The target is ferrous iron transport protein A from Parasutterella.

Target sequence: MAFQALRLTDLSADQKAIVAKVSSSDKNVIRQFRELGLQRGVSVIVLANNPGAPLLVAVGDGRIAVNRDIADLVKVVLSDK

Starting antibody Fv, with heavy (HC) and light (LC) chains each numbered sequentially: VH: QVQLVQSGAEVKKPGSSVKVSCKASGGNNIYAFRSWVRQAPGQGLEWMGWIVIAYGKKNYAQKFQGRVIITADESSNTAYMELNSLKSEDTAVYYCAKEQPEYSSSTNYYVRDGLDIWGQGTMVTVSS VL: DIVLTQTPLSLPVSLGDQASISCRSSQSLPPNYVFYHLHWYLQKPGQSPKLLIYKVSKRASGVPDRFSGSGSGTDFTLKISRVEAEDLGVYFCSQMNPLAPATFGAGTKLELK

In silico complex, binder last:
């Protein structure tokens, strides 16, 4: 049985996950993710996921409202921790 | 400069309800937790609940479940806290508070934890 | 809900003293998780509370370096290396969790002897 990574945008509200990878080789995109704290191994909680709005994600020291185009590039594995 | 401005003091009778408003100005304030904290005279701080205005997402302290209703109006960047079935022990200063918004880039909004920004407080007195 | 127990409830000091305030959590607050953040606030008479320390040990903007926070698990401490008159007031610890209710400790009044 294999677990598939989900996009961050595939998570429902209050789901917890760990960042598995960022699907971009663009230096500017990678820098944006580093500034947002969305790096491999980091724990996140999707707090809100409403169509047409930025994704609200708890991470690190706070929360980010991240554009969905950026969030689509983040792969995660669901977590219960 | 983000500021939180609350509605004025109120005097209420036991059994009635009160609705306190909290308007934010400056910056983008709709993604933070807009929190409500009260303080009875001579007492400590008591968290009541929060709302994220952009999503209508809410959380309430167990003590106030069934008596507190937190709402918001996104267009005016205003949150409201309504407390029902008032008792004399509900006499307190009611604060709204939020985290300071920070921008990390033009495409994203970042909010650091910790309640940096507090309203001036609203005194609610419950007496016969 | 997580209960935060502060000791002492009253802390008389002379100016220039070192002060130490304890906050004990009813549950462990694991480090490096987005779920549990411990903060410290100061409330001076007639004022709204002000954030001093967030996430255990990080000073809020404008907070002097004589304030330090430490701790892990269930035991957290706020220290003031040299108390000044502007430091007098009531100190509250608080925990915040994005999925569960936040809570405050009962407060510690720092006052002159």
């Amino acid at each position: 049985m294999a677990f598939q990574a989900l996009r961050l945008t595939d998570l429902s509200a209050d789901q917890k996950a760990i960042v598995a990878k960022v699907s971009s080789s663009d230096k500017n995109v990678i820098r944006q993710f580093r500034e947002l704290g969305l790096q491999r191994g980091v724990s996140v909680i999707v707090l809100a996921n409403n169509p047409g709005a930025p994704l609200l994600v708890a991470v690190g020291d706070g929360r980010i409202a991240v554009n969905r185009d950026i969030a689509d590039l983040v792969k995660v594995v669901l977590s219960d921790k | 400069q983000v500021q939180l401005v609350q509605s004025g003091a109120e005097v209420k009778k036991p059994g009635s309800s009160v609705k306190v408003s909290c308007k934010a100005s400056g910056g983008n304030n709709i993604y933070a937790f807009r929190s409500w904290v009260r303080q009875a005279p001579g007492q400590g701080l008591e968290w009541m609940g929060w709302i994220v205005i952009a999503y209508g997402k809410k959380n309430y302290a167990q003590k106030f479940q069934g008596r507190v209703i937190i709402t918001a109006d996104e267009s005016s960047n205003t949150a409201y806290m309504e407390l029902n079935s008032l008792k004399s022990e509900d006499t307190a200063v009611y604060y709204c508070a939020k985290e300071q918004p920070e921008y990390s880039s033009s495409t994203n909004y970042y909010v650091r934890d910790g309640l940096d920004i507090w309203g001036q407080g609203t005194m609610v007195t419950v007496s016969s | 809900d997580i209960v935060l127990t502060q000791t002492p409830l009253s802390l008389p000091v002379s100016l220039g003293d070192q002060a130490s305030i304890s906050c004990r959590s009813s549950q462990s607050l694991p480090p490096n998780y987005v779920f549990y953040h411990l903060h410290w606030y100061l409330q001076k008479p007639g004022q709204s509370p002000k954030l001093l320390i967030y996430k255990v040990s990080k000073r809020a903007s404008g907070v002097p370096d004589r304030f330090s926070g430490s701790g892990s698990g269930t035991d957290f401490t706020l220290k003031i290396s040299r108390v000044e008159a502007e430091d007098l007031g009531v100190y509250f610890c608080s925990q915040m969790n994005p999925l569960a209710p936040a809570t405050f400790g009962a407060g510690t009044k720092l006052e002159l002897k």

All structures and binding effects described here are computed, not measured in a laboratory.

## Mutant 1: HC 110 and LC 99

With HC Y110->L and LC L99->Y, predicted binding is much weaker. Originally, HC Y110 in CDR-H3 rests against target I64, and LC L99 in CDR-L3 against target D14 and I45. The mutant yields no reliable complex, so neither replacement can be singled out, and the starting design stays.

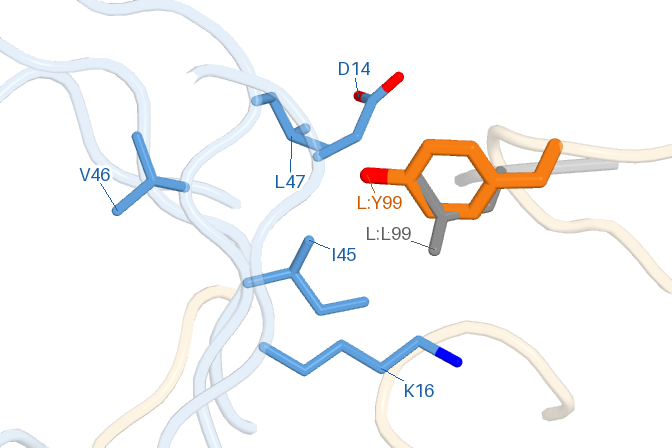
LC L99->Y is overlaid on the earlier design's pose near target D14, I45 and L47, with the old side chain gray, the new one orange and the target blue. Dashes in these pictures mark polar contacts in a single prediction; the text counts only contacts that most of the models share.

## Mutant 2: HC 111 and LC 34

HC V111->Q with LC V34->W is predicted to be deleterious. HC Q111 in CDR-H3 keeps the backbone hydrogen bond to target R63. In CDR-L1, tryptophan lies against target V59 and G60, which valine only grazes. That added contact does not explain the decline, and neither replacement is kept.

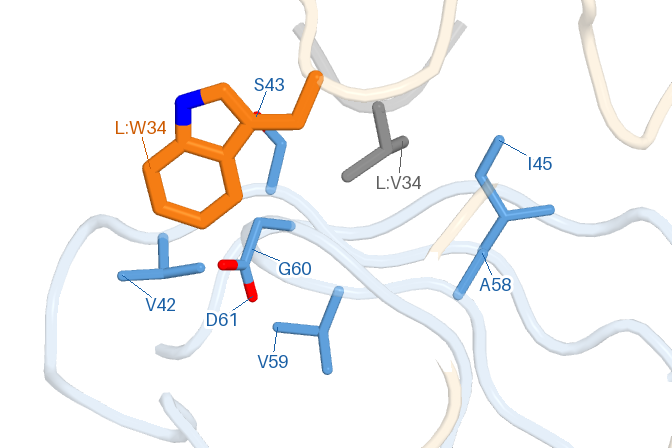
LC V34->W is shown with target S43, V59 and G60.

## Mutant 3: HC 55 and 109

The modelled interaction gets much weaker with HC Y55->F and HC Y109->H. HC Y55 in CDR-H2 contacts target A48, N50 and L56 and hydrogen-bonds to the backbone of target P54. HC Y109 in CDR-H3 pairs backbones with target A65. Phenylalanine lacks tyrosine's hydroxyl, a possible cost, but the mutant's placement is too uncertain to tell. The pair is dropped.

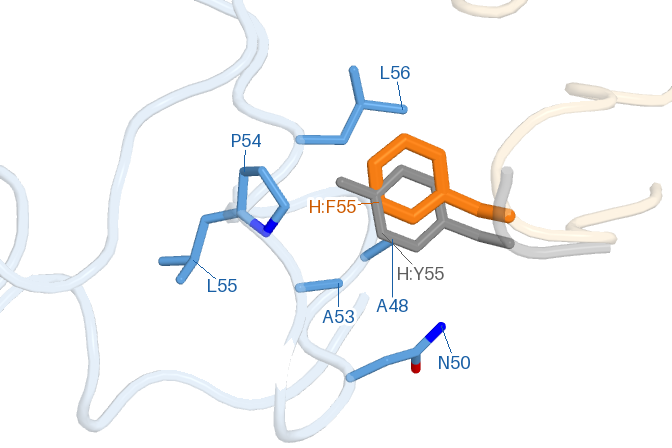
HC Y55->F is shown with target A48, N50, P54 and L56.

## Mutant 4: HC 54, LC 34 and LC 99

Combining HC A54->I, LC V34->N and LC L99->Y is expected to give a much weaker binder. HC A54 in CDR-H2 has no lasting target contact, LC V34 is peripheral, and no dependable complex emerges. Tyrosine may be too bulky for the spot LC L99 fills beside target D14 and I45, though it is not tested alone. All three are discarded.

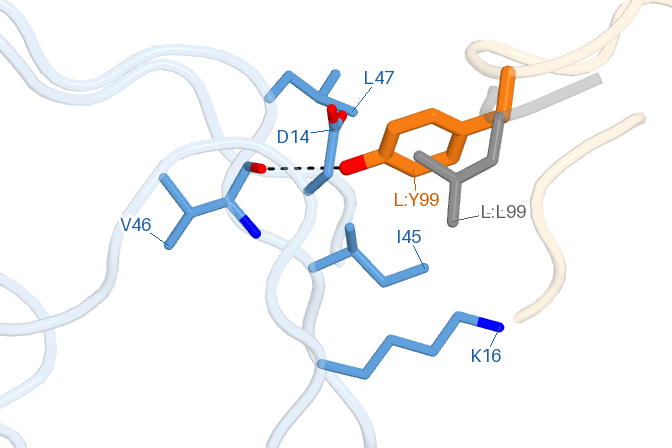
LC L99->Y is shown with target D14, K16, I45 and L47.

## Mutant 5: HC 104, 106 and 111

Predicted binding is stronger with HC S104->V, HC S106->G and HC V111->I, all in CDR-H3. Neither serine engages the target consistently, whereas HC V104 reaches helix residues E35 and L36 of the target. HC G106 remains out of contact. HC I111 keeps the backbone bond to target R63 and now also nestles against that residue.

HC T107 and N108 gain hydrogen bonds to target N67 and Q32, respectively. Extra nonpolar contact plausibly helps, although the credit cannot be divided. This becomes the best design so far.

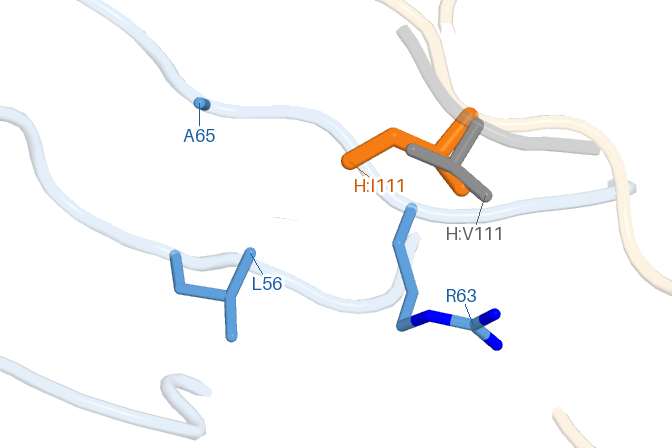
HC V111->I is shown with target L56, R63 and A65.

## Mutant 6: HC 107

HC T107->G is predicted to be beneficial. Threonine's hydrogen bond to target N67 disappears, and glycine only brushes that residue. However, the backbones of HC S105 and G106 now bond to target E35 and N67, respectively, and HC Y110 bonds to the backbone of target D61. Glycine permits backbone angles that threonine resists, which may let CDR-H3 settle more closely. The replacement is carried forward.

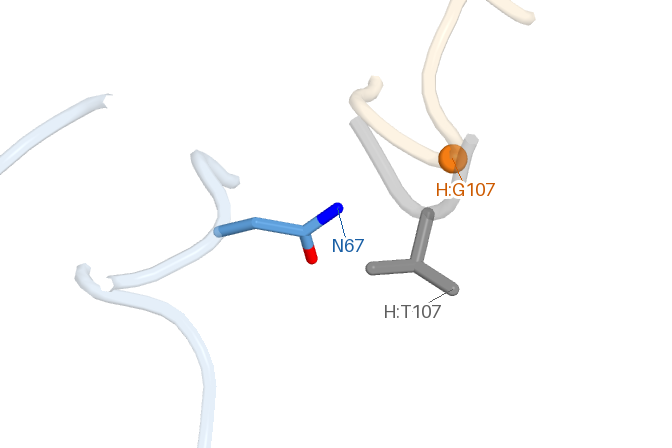
HC T107->G is shown with target N67.

## Mutant 7: HC 32

HC A32->L makes the modelled interaction weaker. Neither side chain at this CDR-H1 position holds a target contact, so the effect is probably indirect. Despite small gains elsewhere, HC Y110 and D113 lose their hydrogen bonds to the backbone of target D61, suggesting that the larger leucine nudges CDR-H3. Alanine stays.

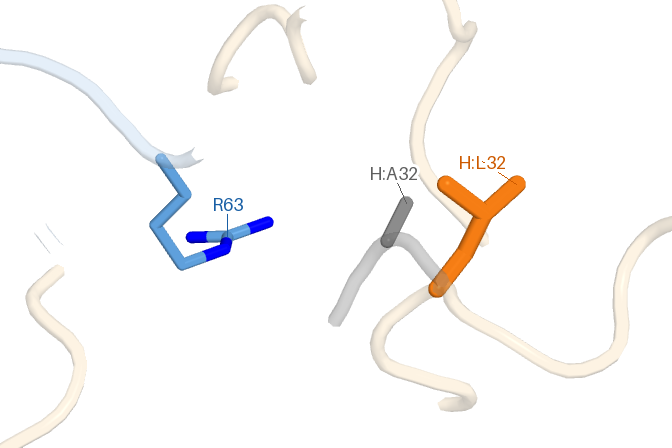
HC A32->L is shown with target R63.

## Mutant 8: HC 99 and 108

The mutant carrying HC E99->Q and HC N108->Y, both in CDR-H3, is expected to be a much weaker binder. Uncharged glutamine gives up the salt bridge to target R63. HC N108 hydrogen-bonds to target Q32 and the backbone of target N67; tyrosine loses those bonds while extending to target I70. The backbone bonds from HC S105 and G106 also vanish. Added bulk apparently cannot offset these polar losses, and the pair is set aside.

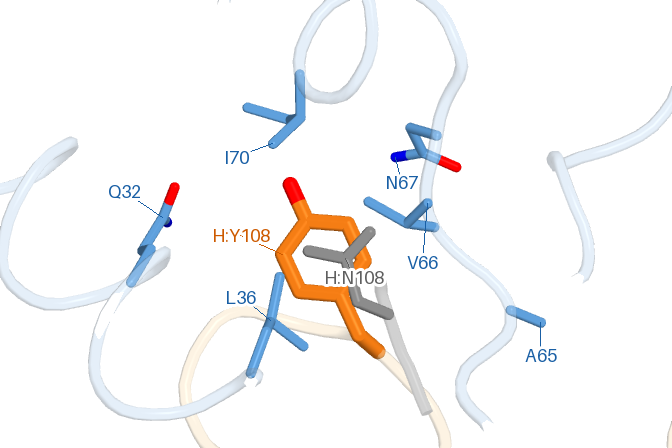
HC N108->Y is shown with target Q32, L36, V66, N67 and I70.

## Mutant 9: HC 99 and LC 37

With HC E99->D and LC H37->S, the modelled interaction gets stronger. The shorter aspartate preserves the salt bridge to target R63. Serine in CDR-L1 gives up histidine's contacts with target G60 and D61, and HC S105 and D113 lose backbone bonds. Meanwhile, HC Y55, Y109 and I111 gain contact with target P54, A65 and I64, respectively. Smaller side chains may allow a snugger fit. Both replacements join the best design so far.

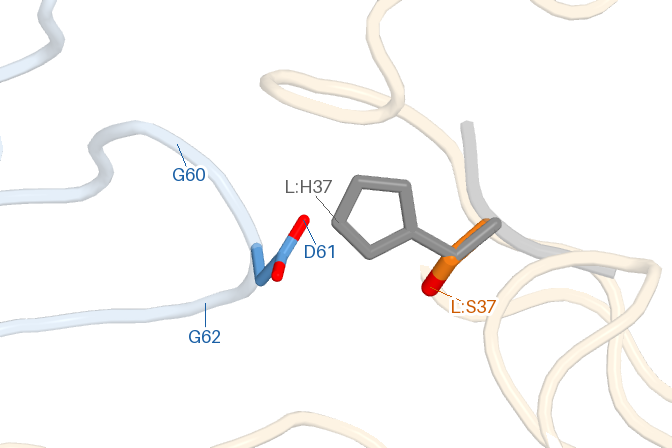
LC H37->S is shown with target G60, D61 and G62.

## Mutant 10: HC 111

HC I111->W is predicted to be strongly deleterious. Tryptophan retains isoleucine's backbone bond and its contacts with target R63 and I64, and adds target A65. Farther away, LC L99 loses touch with target D14. The contacts hardly explain so large a drop, though the big ring may crowd this strand of the target. Isoleucine is retained.

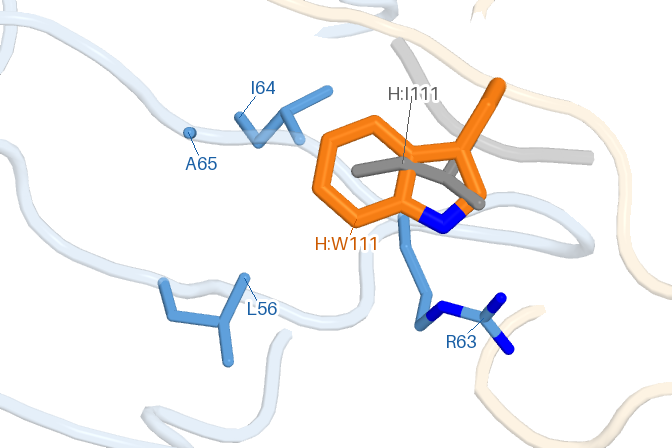
HC I111->W is shown with target R63, I64 and A65.

## Mutant 11: HC 55 and 108

Predicted binding is far weaker after HC Y55->F and HC N108->Y. HC F55 still lies against target A48, P54 and L56, but loses target N50 and the hydrogen bond to target P54. HC Y108 touches more of the target yet forfeits asparagine's bonds to target Q32 and N67, and HC G106 also lets go of target N67. Lost hydrogen bonding at either site could be responsible, and neither replacement is adopted.

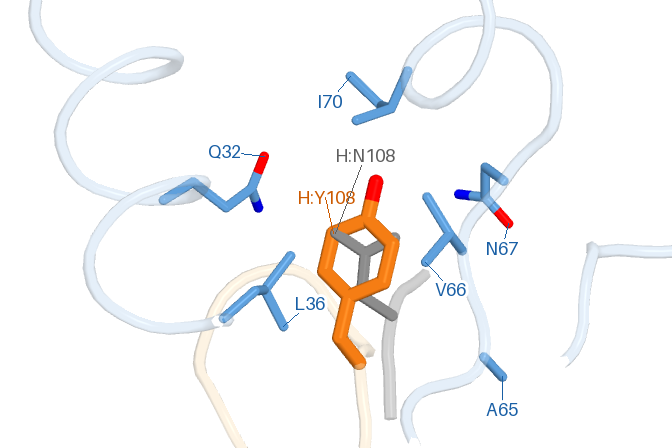
HC N108->Y is shown with target Q32, L36, A65, N67 and I70.

## Mutant 12: HC 111

HC I111->D is expected to make a far weaker binder. Aspartate keeps the backbone bond and forms a salt bridge with target R63, but loses contact with target I64. Burying a charge strips it of water, a cost the new bridge may not repay, especially with HC D99 already paired to that arginine. Isoleucine stays.

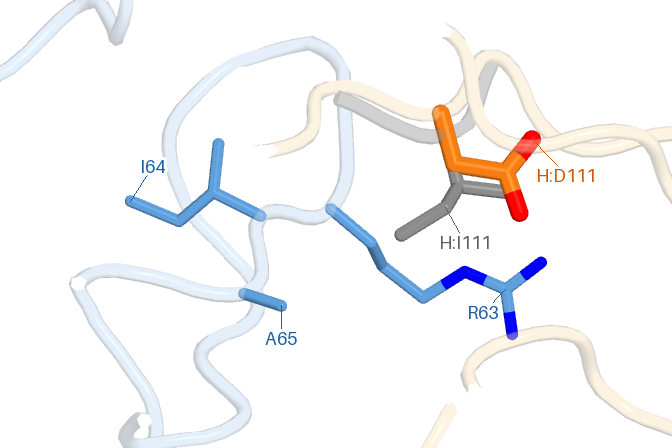
HC I111->D is shown with target R63, I64 and A65.

## Mutant 13: HC 52, HC 108 and LC 34

Together, HC V52->K, HC N108->T and LC V34->I are predicted to be highly deleterious. Beforehand, HC V52 in CDR-H2 meets target L56, HC N108 bonds to target Q32 and N67, and LC V34 touches target S43. A charged lysine seems a poor partner for leucine, but without a credible complex the cause remains open. None is kept.

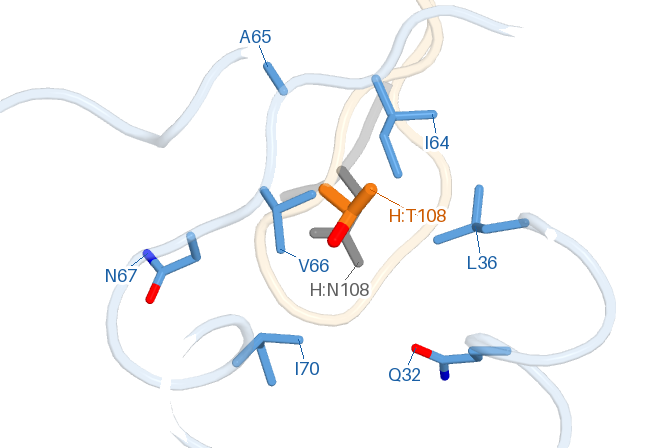
HC N108->T is shown with target Q32, L36, V66 and N67.

## Mutant 14: HC 55 and 110

The modelled interaction becomes much weaker with HC Y55->I and HC Y110->F. Isoleucine only skims target A48 and N50, losing tyrosine's hold on target P54 and L56. HC F110 keeps target I64 and trades target G62 for E35 and L36, while HC N108 loses a bond to target N67. The loss at HC 55 looks the likelier cause, and both tyrosines remain.

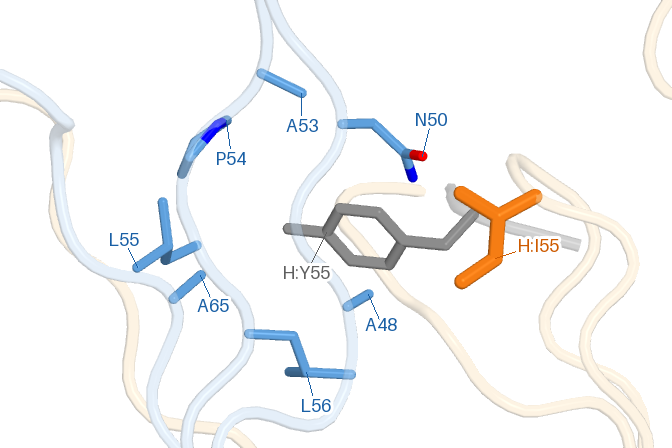
HC Y55->I is shown with target A48, N50, P54 and L56.

## Mutant 15: LC 34

LC V34->K is predicted to be neutral. Valine's contact with target S43 gives way to a glancing approach to target G60 and D61, with no salt bridge. HC F33 gains target L56 while LC L99 loses target D14. The lysine probably stays largely in solvent, and the best design so far is unchanged.

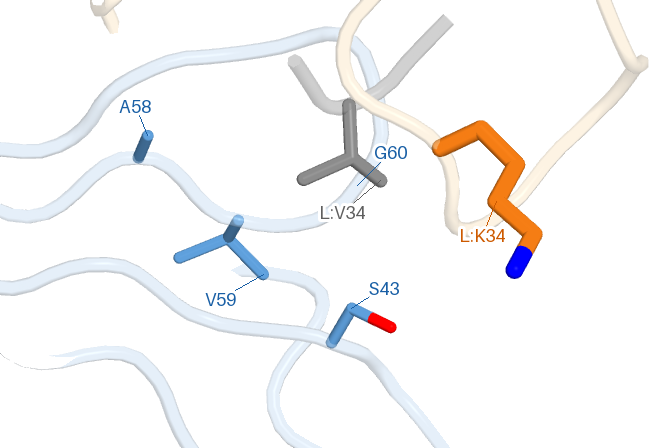
LC V34->K is shown with target S43, V59 and G60.

## Mutant 16: HC 103 and 110

HC Y103->E with HC Y110->L gives stronger predicted binding. Position 103 in CDR-H3 stays clear of the target with either residue. At HC 110, leucine exchanges tyrosine's contacts with target G62 and I64 for a nonpolar one with target L36. HC S105 regains its backbone bond to target E35 and LC P98 meets target R63, although HC D99 loses its salt bridge and HC V104 leaves target E35.

CDR-H3 may sit better against the target helix, but neither replacement is isolated. HC Y110->L also appears in mutant 1, so its partner there or the different background may account for that result. Both replacements are carried forward.

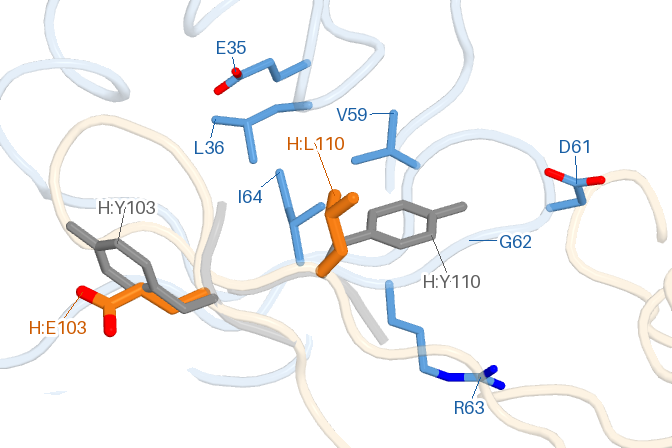
HC Y110->L and HC Y103->E are shown with target E35, L36, G62 and I64.

## Mutant 17: HC 55 and 108

With HC Y55->M and HC N108->T, the design is expected to be a much weaker binder. Methionine touches target L47 and L56 but abandons target A48 and P54, hydrogen bond included. Threonine bonds to target N67 but not to target Q32, which HC S105 takes up while releasing target E35. HC V52 also loses target L56. Both loops seem to shift, and the pair is rejected.

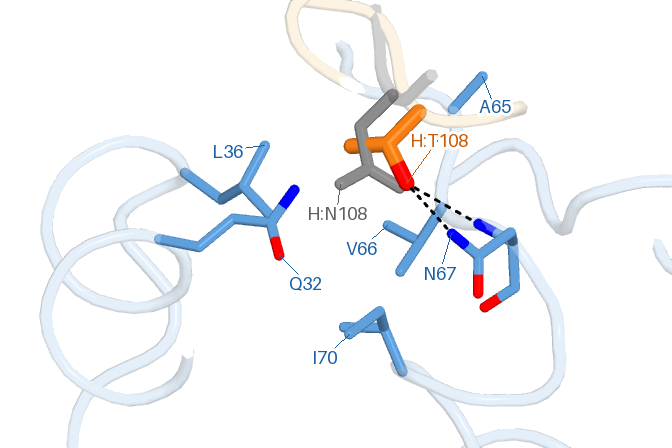
HC N108->T is shown with target Q32, L36, V66 and N67.

## What the target wants

The best design overall is mutant 16, with a confidently modelled interface and much stronger predicted binding than the start. It carries HC E99->D, Y103->E, S104->V, S106->G, T107->G, Y110->L and V111->I, plus LC H37->S.

Final sequence: VH: QVQLVQSGAEVKKPGSSVKVSCKASGGNNIYAFRSWVRQAPGQGLEWMGWIVIAYGKKNYAQKFQGRVIITADESSNTAYMELNSLKSEDTAVYYCAKDQPEEVSGGNYLIRDGLDIWGQGTMVTVSS VL: DIVLTQTPLSLPVSLGDQASISCRSSQSLPPNYVFYSLHWYLQKPGQSPKLLIYKVSKRASGVPDRFSGSGSGTDFTLKISRVEAEDLGVYFCSQMNPLAPATFGAGTKLELK

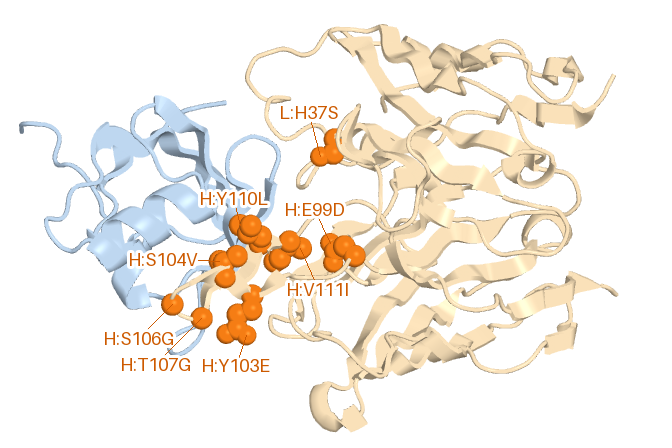
The final complex shows the target in pale blue and the binder in pale orange, with side chains that differ from the start as orange spheres.

The predictions favor a CDR-H3 that pairs with the target's strand, through backbone bonds from HC Y109 to target A65 and from HC I111 to target R63. HC 111 suits a medium, nonpolar side chain; tryptophan and aspartate each fare badly despite adding contacts. Glycine is favored at HC 107, and the best design sets leucine at HC 110 against target L36, with HC S105 bonding to target R31 and E35.

The predictions also favor keeping HC Y55, whose ring covers target A48, P54 and L56 while it bonds to the target backbone, and HC N108, which links target Q32 and N67. Every mutant altering either has much weaker predicted binding, though always alongside other replacements.

Around this core, nonpolar HC V52 meets target L56, and LC F35 and L99 cover target I45. Complementary charges pair HC K57 with target D14 and HC D113 with target R63, while LC K55 engages target D61. LC 34 tolerates lysine without benefit. The computed results argue against leucine at HC 32, probably against tyrosine at LC 99, and against trading well-placed hydrogen bonds for bulk.